A loop histidine, next to a proline and flanked by arginines, marks the site addressed here on tail tubular protein A. The binder is a 63-residue minibinder that meets it with two helices. All structures and changes in binding below are computed, not measured.

Target sequence: MASVVDICNGALNQLGASTILSLTEDSKNARLCNARYTQVRDSLFRSHPWNCLIKRVELARDTETPSWGFSYQFTLPADCLRVLGILNYDYDFKVEGRKILANHGTVKIQYVSRVTDANQYDELLRETISASLAADIAYAVTSSNPTASNMYNLFQDKLREARFVDATEGQNTNPDNGQSDVIGSSSFINARY

Starting binder: SFSLEFLLRIYEALEDKIDYYYNELKQVGEEDKEEVEEKIDYYHILLFQVQQMIQEEVKKEQQ

In silico complex, binder last:
């Protein structure tokens, strides 16, 4: 069972700081985590098409139409952080605000969704959120520029590893066949360099 | 069709390009932010396409 508090404490532990029992407790560390967590999480979610966050949907056509340039208008799902593409159609589209404009009357999209339940995140994604949060609050917590710089570098290293592992693992959902998830970054990169 | 090795090289190049434009977004003036954001959106679409191709190649090699 994972929680937002667990992710925040993962970040605080990296900084050598006191952990929290809740985001609403009266402590500096809880106020920092509470103030920063959602924005840090969503920024990370928008930065990569994380497999565990991808949803598919067929959008209902809006009754309104664009003034020019496209024939049809569709409204993005409320939890959409980034459109990744329109499935099975080879035509132009454009995302404007919370709308998709397209020249086809049926639109099916894949998108990065704002999943708020931390239990749905892959473990590596949870670790990356913790690293990102640690880097984000490092100076406020430690008053140390060297520590803040180190946390940023550690976060960037973790992010690159997490992106690569996510990109190479995502199609095997059978936990009883764990061999497929070991085709990860180190084997292919080392073999092909 | 492309080899897994070639797809991984493209993936890394796209990842570097996305990182470049995120850094540029921090430095450009307000009038240029929309153009940089459009490039970021474009490269994420390409990255997702390449990621799907990588996953298909990994699946083939597991057979």
């Amino acid at each position: 069972m994972a929680s937002v508090v667990d992710i925040c404490n993962g970040a605080l532990n990296q900084l050598g700081a006191s952990t929290i029992l809740s985001l609403t407790e009266d402590s500096k560390n809880a106020r920092l985590c509470n103030a920063r967590y959602t924005q840090v999480r969503d920024s990370l979610f928008r930065s990569h098409p994380w497999n565990c966050l991808i949803k598919r949907v067929e959008l209902a056509r809006d009754t309104e139409t664009p003034s020019w340039g496209f024939s049809y208008q569709f409204t993005l799902p409320a939890d959409c952080l980034r459109v990744l593409g329109i499935l099975n159609y080879d035509y132009d589209f454009k995302v404007e605000g919370r709308k998709i404009l397209a020249n086809h009357g049926t639109v099916k999209i894949q998108y990065v969704s704002r999943v708020t339940d931390a239990n749905q995140y892959d473990e590596l994604l949870r670790e990356t959120i913790s690293a990102s949060l640690a880097a984000d609050i490092a100076y406020a917590v430690t008053s140390s520029n060297p520590t803040a710089s180190n946390m940023y570098n550690l976060f960037q290293d973790k992010l690159r590893e997490a992106r690569f592992v996510d990109a190479t693992e995502g199609q095997n959902t059978n936990p009883d066949n764990g061999q497929s998830d070991v085709i990860g970054s180190s084997s292919f990169i080392n073999a092909r360099y | 069709s492309f080899s897994l090795e070639f797809l991984l090289r493209i993936y890394e190049a796209l990842e570097d390009k996305i990182d470049y434009y995120y850094n540029e977004l921090k430095q450009v003036g307000e009038e240029d932010k929309e153009e940089v954001e459009e490039k970021i959106d474009y490269y994420h679409i390409l990255l997702f396409q390449v990621q799907q191709m990588i996953q298909e190649e990994v699946k083939k090699e597991q057979q």

At the start, binder Y11 and Q51 both touch that histidine, target H48, while binder F48 lies against the neighboring target P49. Acidic binder residues form salt bridges with target R82, K94, R160 and R163. Each trial modifies the current lead, initially this design, and is compared with it.

## Trial 1: I40E/Q51F

I40E/Q51F — predicted call: worse. In the current lead, binder I40 only grazes target R82, while binder Q51 hydrogen-bonds to target H48 and the P49 backbone and rests against A167. The variant cannot be placed reliably. A phenyl ring may be too bulky at position 51, but the effects of the two substitutions cannot be separated. Neither is kept.

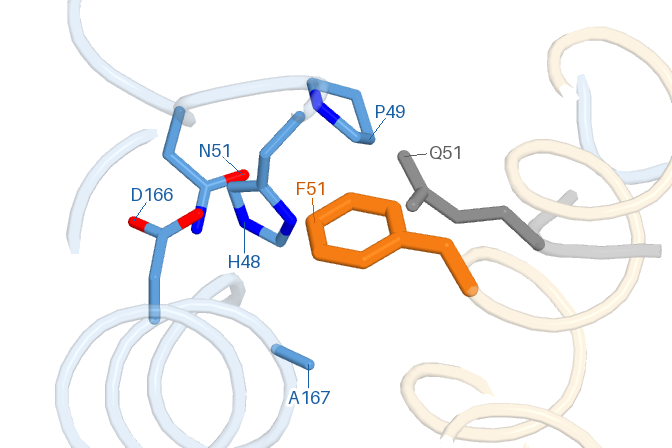
Q51F, with the old side chain in gray, the new one in orange, and target H48, P49, N51, D166 and A167 in blue. Throughout, dashed lines are the polar contacts of just the one model drawn; the text goes by what most predictions agree on, which may be fewer bonds.

## Trial 2: Q51V

With Q51V, the modelled complex seems far more tightly bound. Valine gives up the glutamine's hydrogen bonds from helix 2 but stays against target A167. The binder shifts, bringing its Y11 against target F164 and letting its E15 hydrogen-bond to target H48. A small nonpolar side chain probably lets the helices settle more snugly. This variant becomes the current lead.

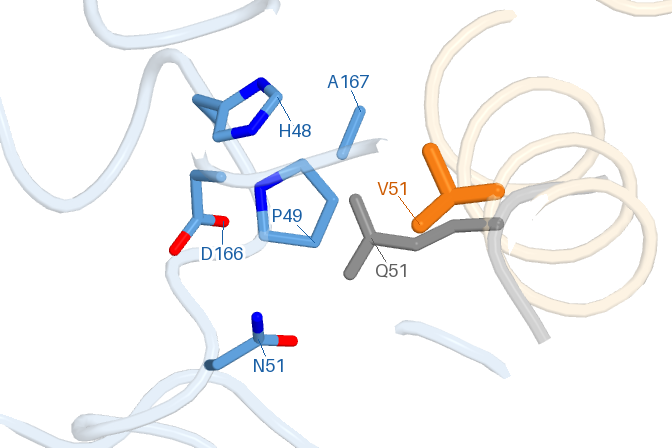
Q51V beside target H48, P49 and A167.

## Trial 3: Q49R

Q49R is evaluated for its effect on binding, and the prediction is neutral. Neither glutamine nor arginine makes a lasting target contact from this helix 2 position, which plausibly explains the indifference. The current lead keeps Q49.

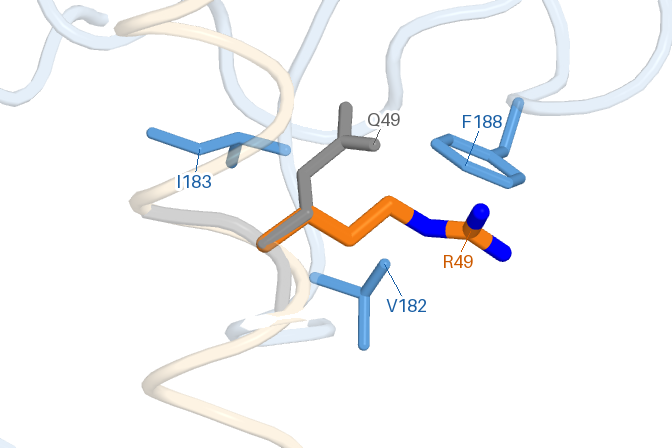
Q49R near target V182, I183 and F188, with the old binder overlaid on the new pose.

## Trial 4: D41N

D41N — predicted call: worse. The salt bridge from this helix 2 aspartate to target R82 becomes a hydrogen bond. Asparagine has a similar shape but no charge, so weaker attraction to the arginine is the likely cost. The current lead is unchanged.

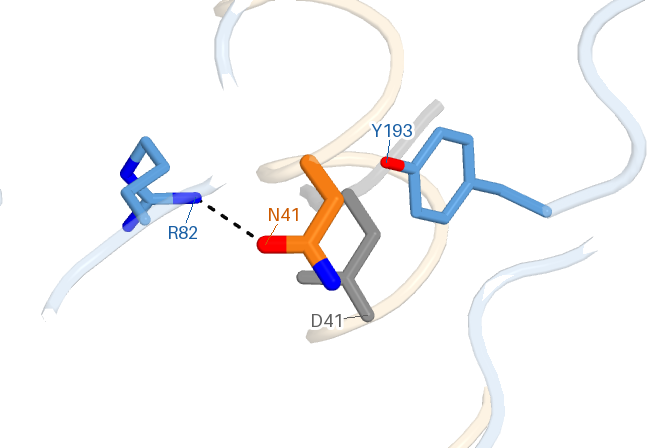
D41N with target R82 and Y193.

## Trial 5: Y11F

With Y11F, the modelled complex seems more loosely bound. The ring on helix 1 still sits against target H48, R163, F164 and A167, but without the hydroxyl it cannot hydrogen-bond to the backbone of R163 and F164. Hydrogen bonds from binder E15 to target H48 and from binder H44 to the target S47 backbone also disappear. The hydroxyl appears to anchor the helix, and Y11 stays.

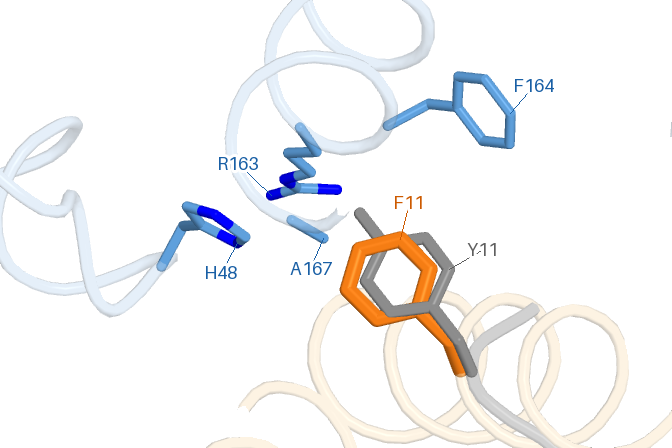
Y11F among target H48, R163, F164 and A167.

## Trial 6: Y11F/F48Y

For Y11F/F48Y, the predicted effect on binding is unfavorable. Binder Y48, on helix 2, keeps the ring contacts with target P49, I54, L84 and Q110 and adds a hydrogen bond to Q110. The pose shifts, binder F11 lacks the tyrosine's backbone bonds and its contact with target F164, and binder E15 loses its bond to target H48. Since Y11F is unfavorable alone, F48Y apparently fails to compensate. Neither is adopted.

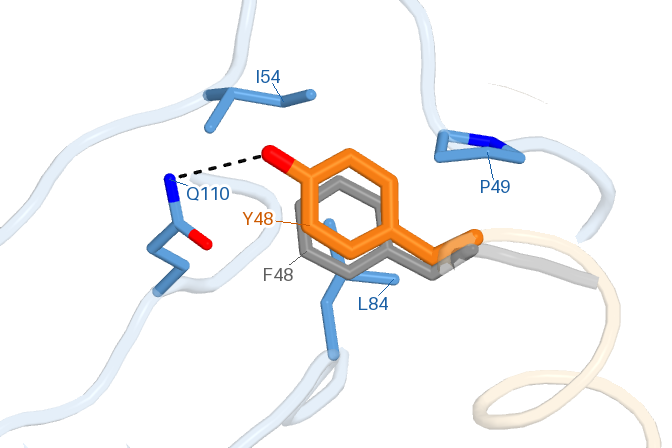
F48Y with target P49, I54, L84 and Q110, the old binder overlaid on the new pose.

## Trial 7: L47I

L47I — predicted call: far worse. Both side chains lean on target P49 from helix 2, so the contacts do not explain the large drop. Isoleucine branches closer to the backbone and may fit the proline less well. The binder retains L47.

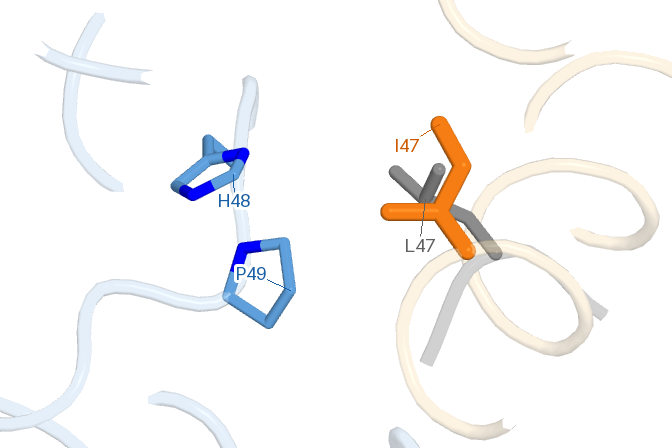
L47I next to target H48 and P49.

## Trial 8: D41N/H44M

With D41N/H44M, the modelled complex seems more tightly bound. Binder position 41 again trades its salt bridge with target R82 for a hydrogen bond. One turn along helix 2, binder H44 hydrogen-bonds to target R82 and the S47 backbone; M44 instead nestles against target S47, H48 and R82 in a shifted pose.

D41N alone is unfavorable in the same background, so the gain points to H44M, at least alongside N41. Flexible, nonpolar methionine may fill this space better than a rigid polar ring. Both substitutions enter the current lead, joining Q51V.

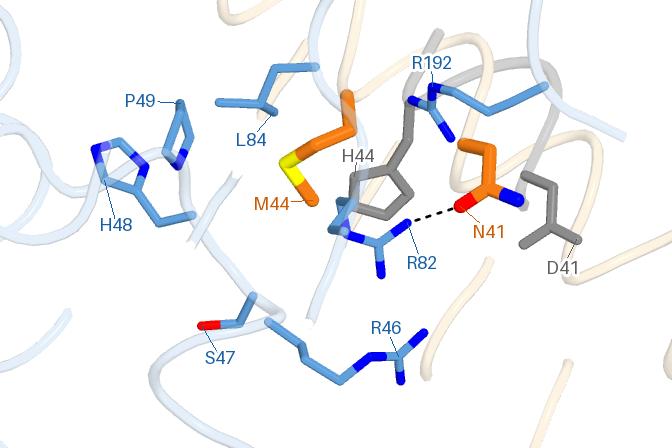
D41N/H44M with target residues including S47, H48, R82 and L84.

## Trial 9: F48Y

F48Y is evaluated on its own, and the binding prediction is neutral. The ring remains against target P49, I54, L84 and Q110, and the new hydroxyl hydrogen-bonds to Q110. The binder moves, however, and its Y11 loses the bond to the target F164 backbone. Gain and loss may cancel. F48 stays.

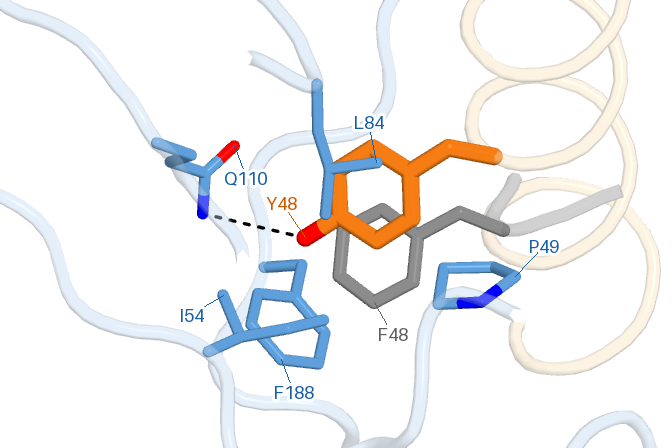
F48Y among target P49, I54, L84, Q110 and F188.

## Trial 10: Q49R/V51M

Q49R/V51M — predicted call: far worse. Beforehand, binder V51 touches target A167 and binder Q49 has no stable partner; afterwards, no dependable pose emerges. Q49R is neutral in an earlier lead, so suspicion falls on methionine, which may be too long for the space by target A167. Both substitutions are dropped.

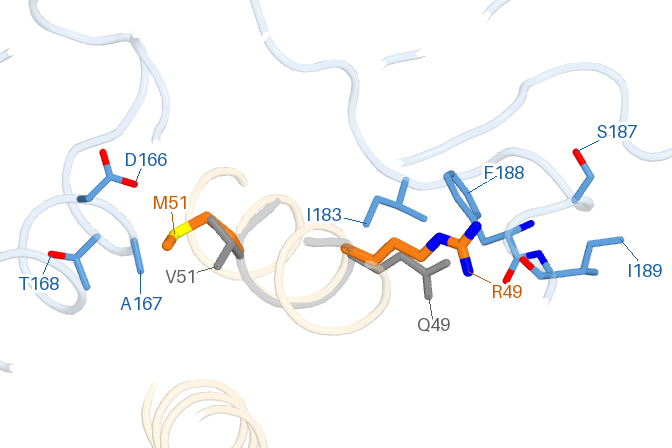
Q49R/V51M overlaid on the earlier pose, near target A167, T168, I183 and F188.

## Trial 11: D19I

With D19I, the modelled complex seems more loosely bound. Binder D19, on helix 1, forms a salt bridge with target R163, whereas isoleucine only brushes target R160 and R163 in a shifted pose. A hydrocarbon side chain seems a poor exchange for a charge beside these arginines. D19 is retained.

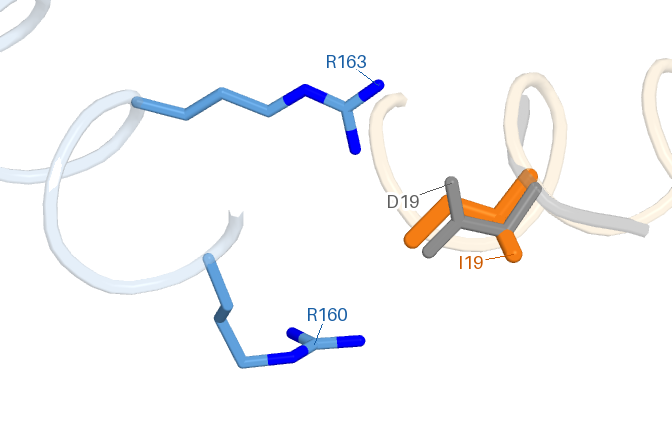
D19I with target R160 and R163.

## Trial 12: D19T

For D19T, the predicted effect on binding is unfavorable. The salt bridge is lost, the pose moves, and threonine scarcely reaches target R163. Polar and nonpolar replacements both fall short, suggesting that the negative charge matters here. The current lead stands.

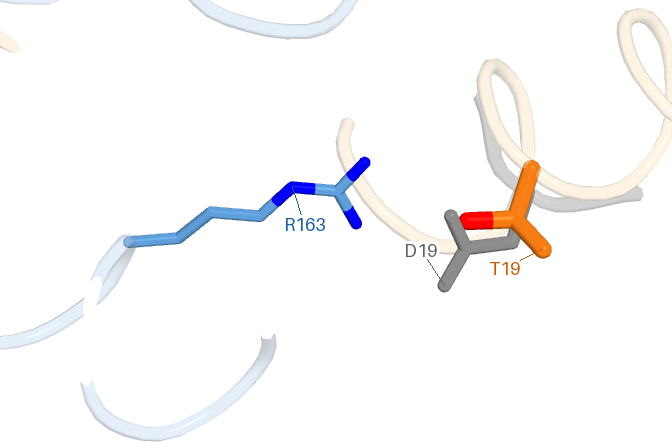
D19T beside target R163.

## Trial 13: Y11K

Y11K — predicted call: far worse. Binder Y11 lies against target H48, F164 and A167 and hydrogen-bonds to the backbone of R163 and F164. With lysine, the binder's placement becomes uncertain. Losing both ring and hydroxyl is a likely cause, perhaps compounded by a positive charge near target R163. The substitution is not kept.

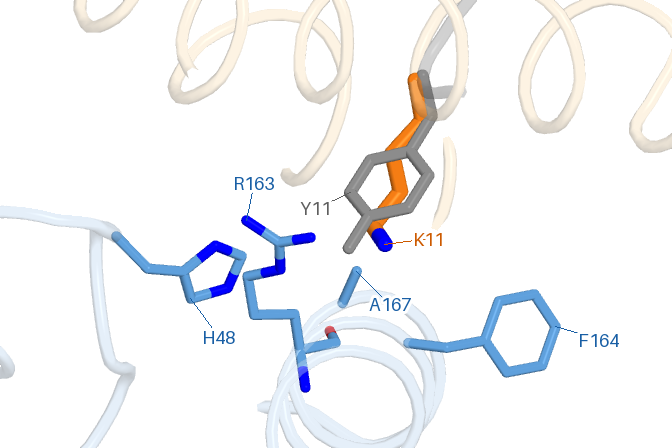
Y11K overlaid on the earlier pose, with target H48, R163, F164 and A167.

## Trial 14: Y11F/Q49R

With Y11F/Q49R, the complex is predicted to be far more loosely bound. The binder loses the Y11 hydroxyl that bonds to the target backbone, while its Q49 has no persistent contact to lose. The variant yields no trustworthy pose. The earlier single substitutions implicate Y11F, though the contacts do not explain why this drop is larger. Neither is carried forward.

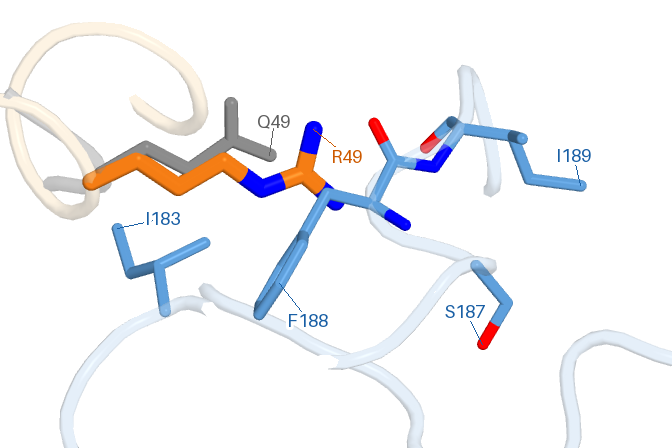
Q49R overlaid on the earlier pose, near target I183, S187, F188 and I189.

## Trial 15: N41F

N41F is evaluated for its effect on binding, and the prediction is strongly unfavorable. Binder N41 hydrogen-bonds to target R82; phenylalanine instead lies against target G85, L87, K108, I109 and Q110, with the binder in a different pose. These new contacts seem to come at the expense of the original arrangement. N41 remains.

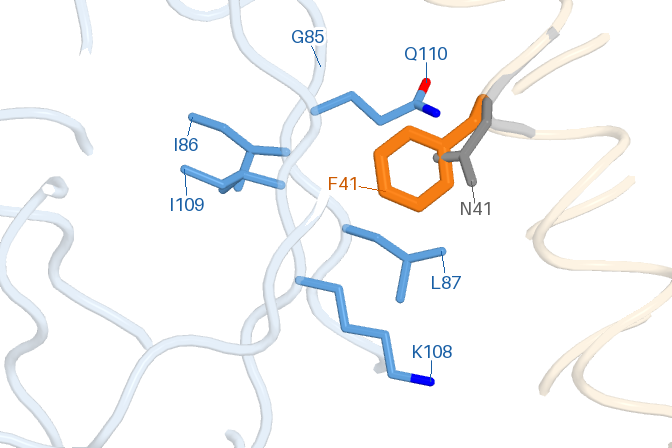
N41F with target G85, L87, K108, I109 and Q110, the old binder overlaid on the new pose.

## Trial 16: L47E

L47E — predicted call: far worse. Leucine's contact with target P49 gives way to a hydrogen bond with target H48. As the pose shifts, binder D16 gains a salt bridge to target R160, but the bonds from binder Y11 to the target F164 backbone and from binder E15 to target H48 are lost. Taken with L47I, this suggests that both leucine's shape and its nonpolar character matter. L47 is kept.

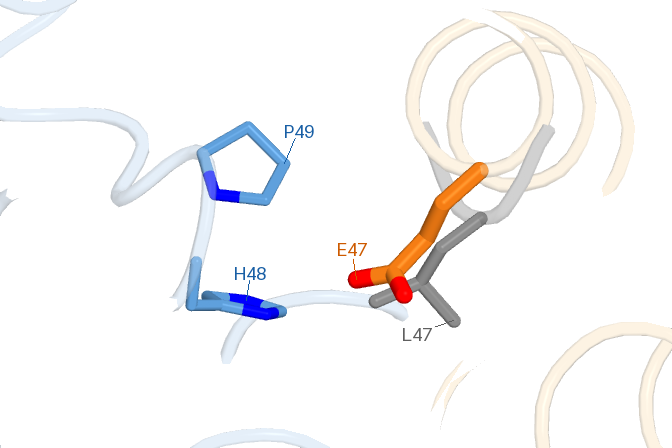
L47E beside target H48 and P49.

## The best design and what the target favors

The best design comes from trial 8 and carries D41N/H44M/Q51V. It is predicted to bind far better than the starting design, with a confidently modelled interface.

Final binder: SFSLEFLLRIYEALEDKIDYYYNELKQVGEEDKEEVEEKINYYMILLFQVVQMIQEEVKKEQQ

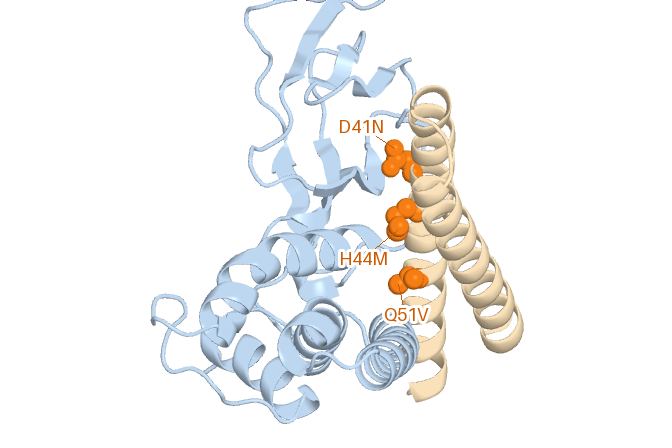
The whole final complex, with the target in pale blue, the binder in pale orange and the D41N/H44M/Q51V side chains as orange spheres.

On binder helix 2, the predictions favor closely fitted nonpolar side chains: methionine at 44 against target S47, H48 and R82, leucine at 47 against target P49, and a small valine at 51 against target A167. Binder position 48 holds an aromatic ring over target P49, I54, L84 and Q110, with phenylalanine and tyrosine about equal.

On helix 1, they favor tyrosine at 11, for both its ring contacts and its bonds to the target backbone, and aspartate at 19, which joins binder E15 in pairing with target R163. Binder position 41 suits a polar partner for target R82. The final design has asparagine there, although aspartate does better in the only direct comparison.

The predictions argue against bulk at binder positions 41 and 51, isoleucine or glutamate at 47, and removal of the Y11 hydroxyl or the D19 charge. An added hydrogen bond appears to be worth little when it disturbs the contacts already in place.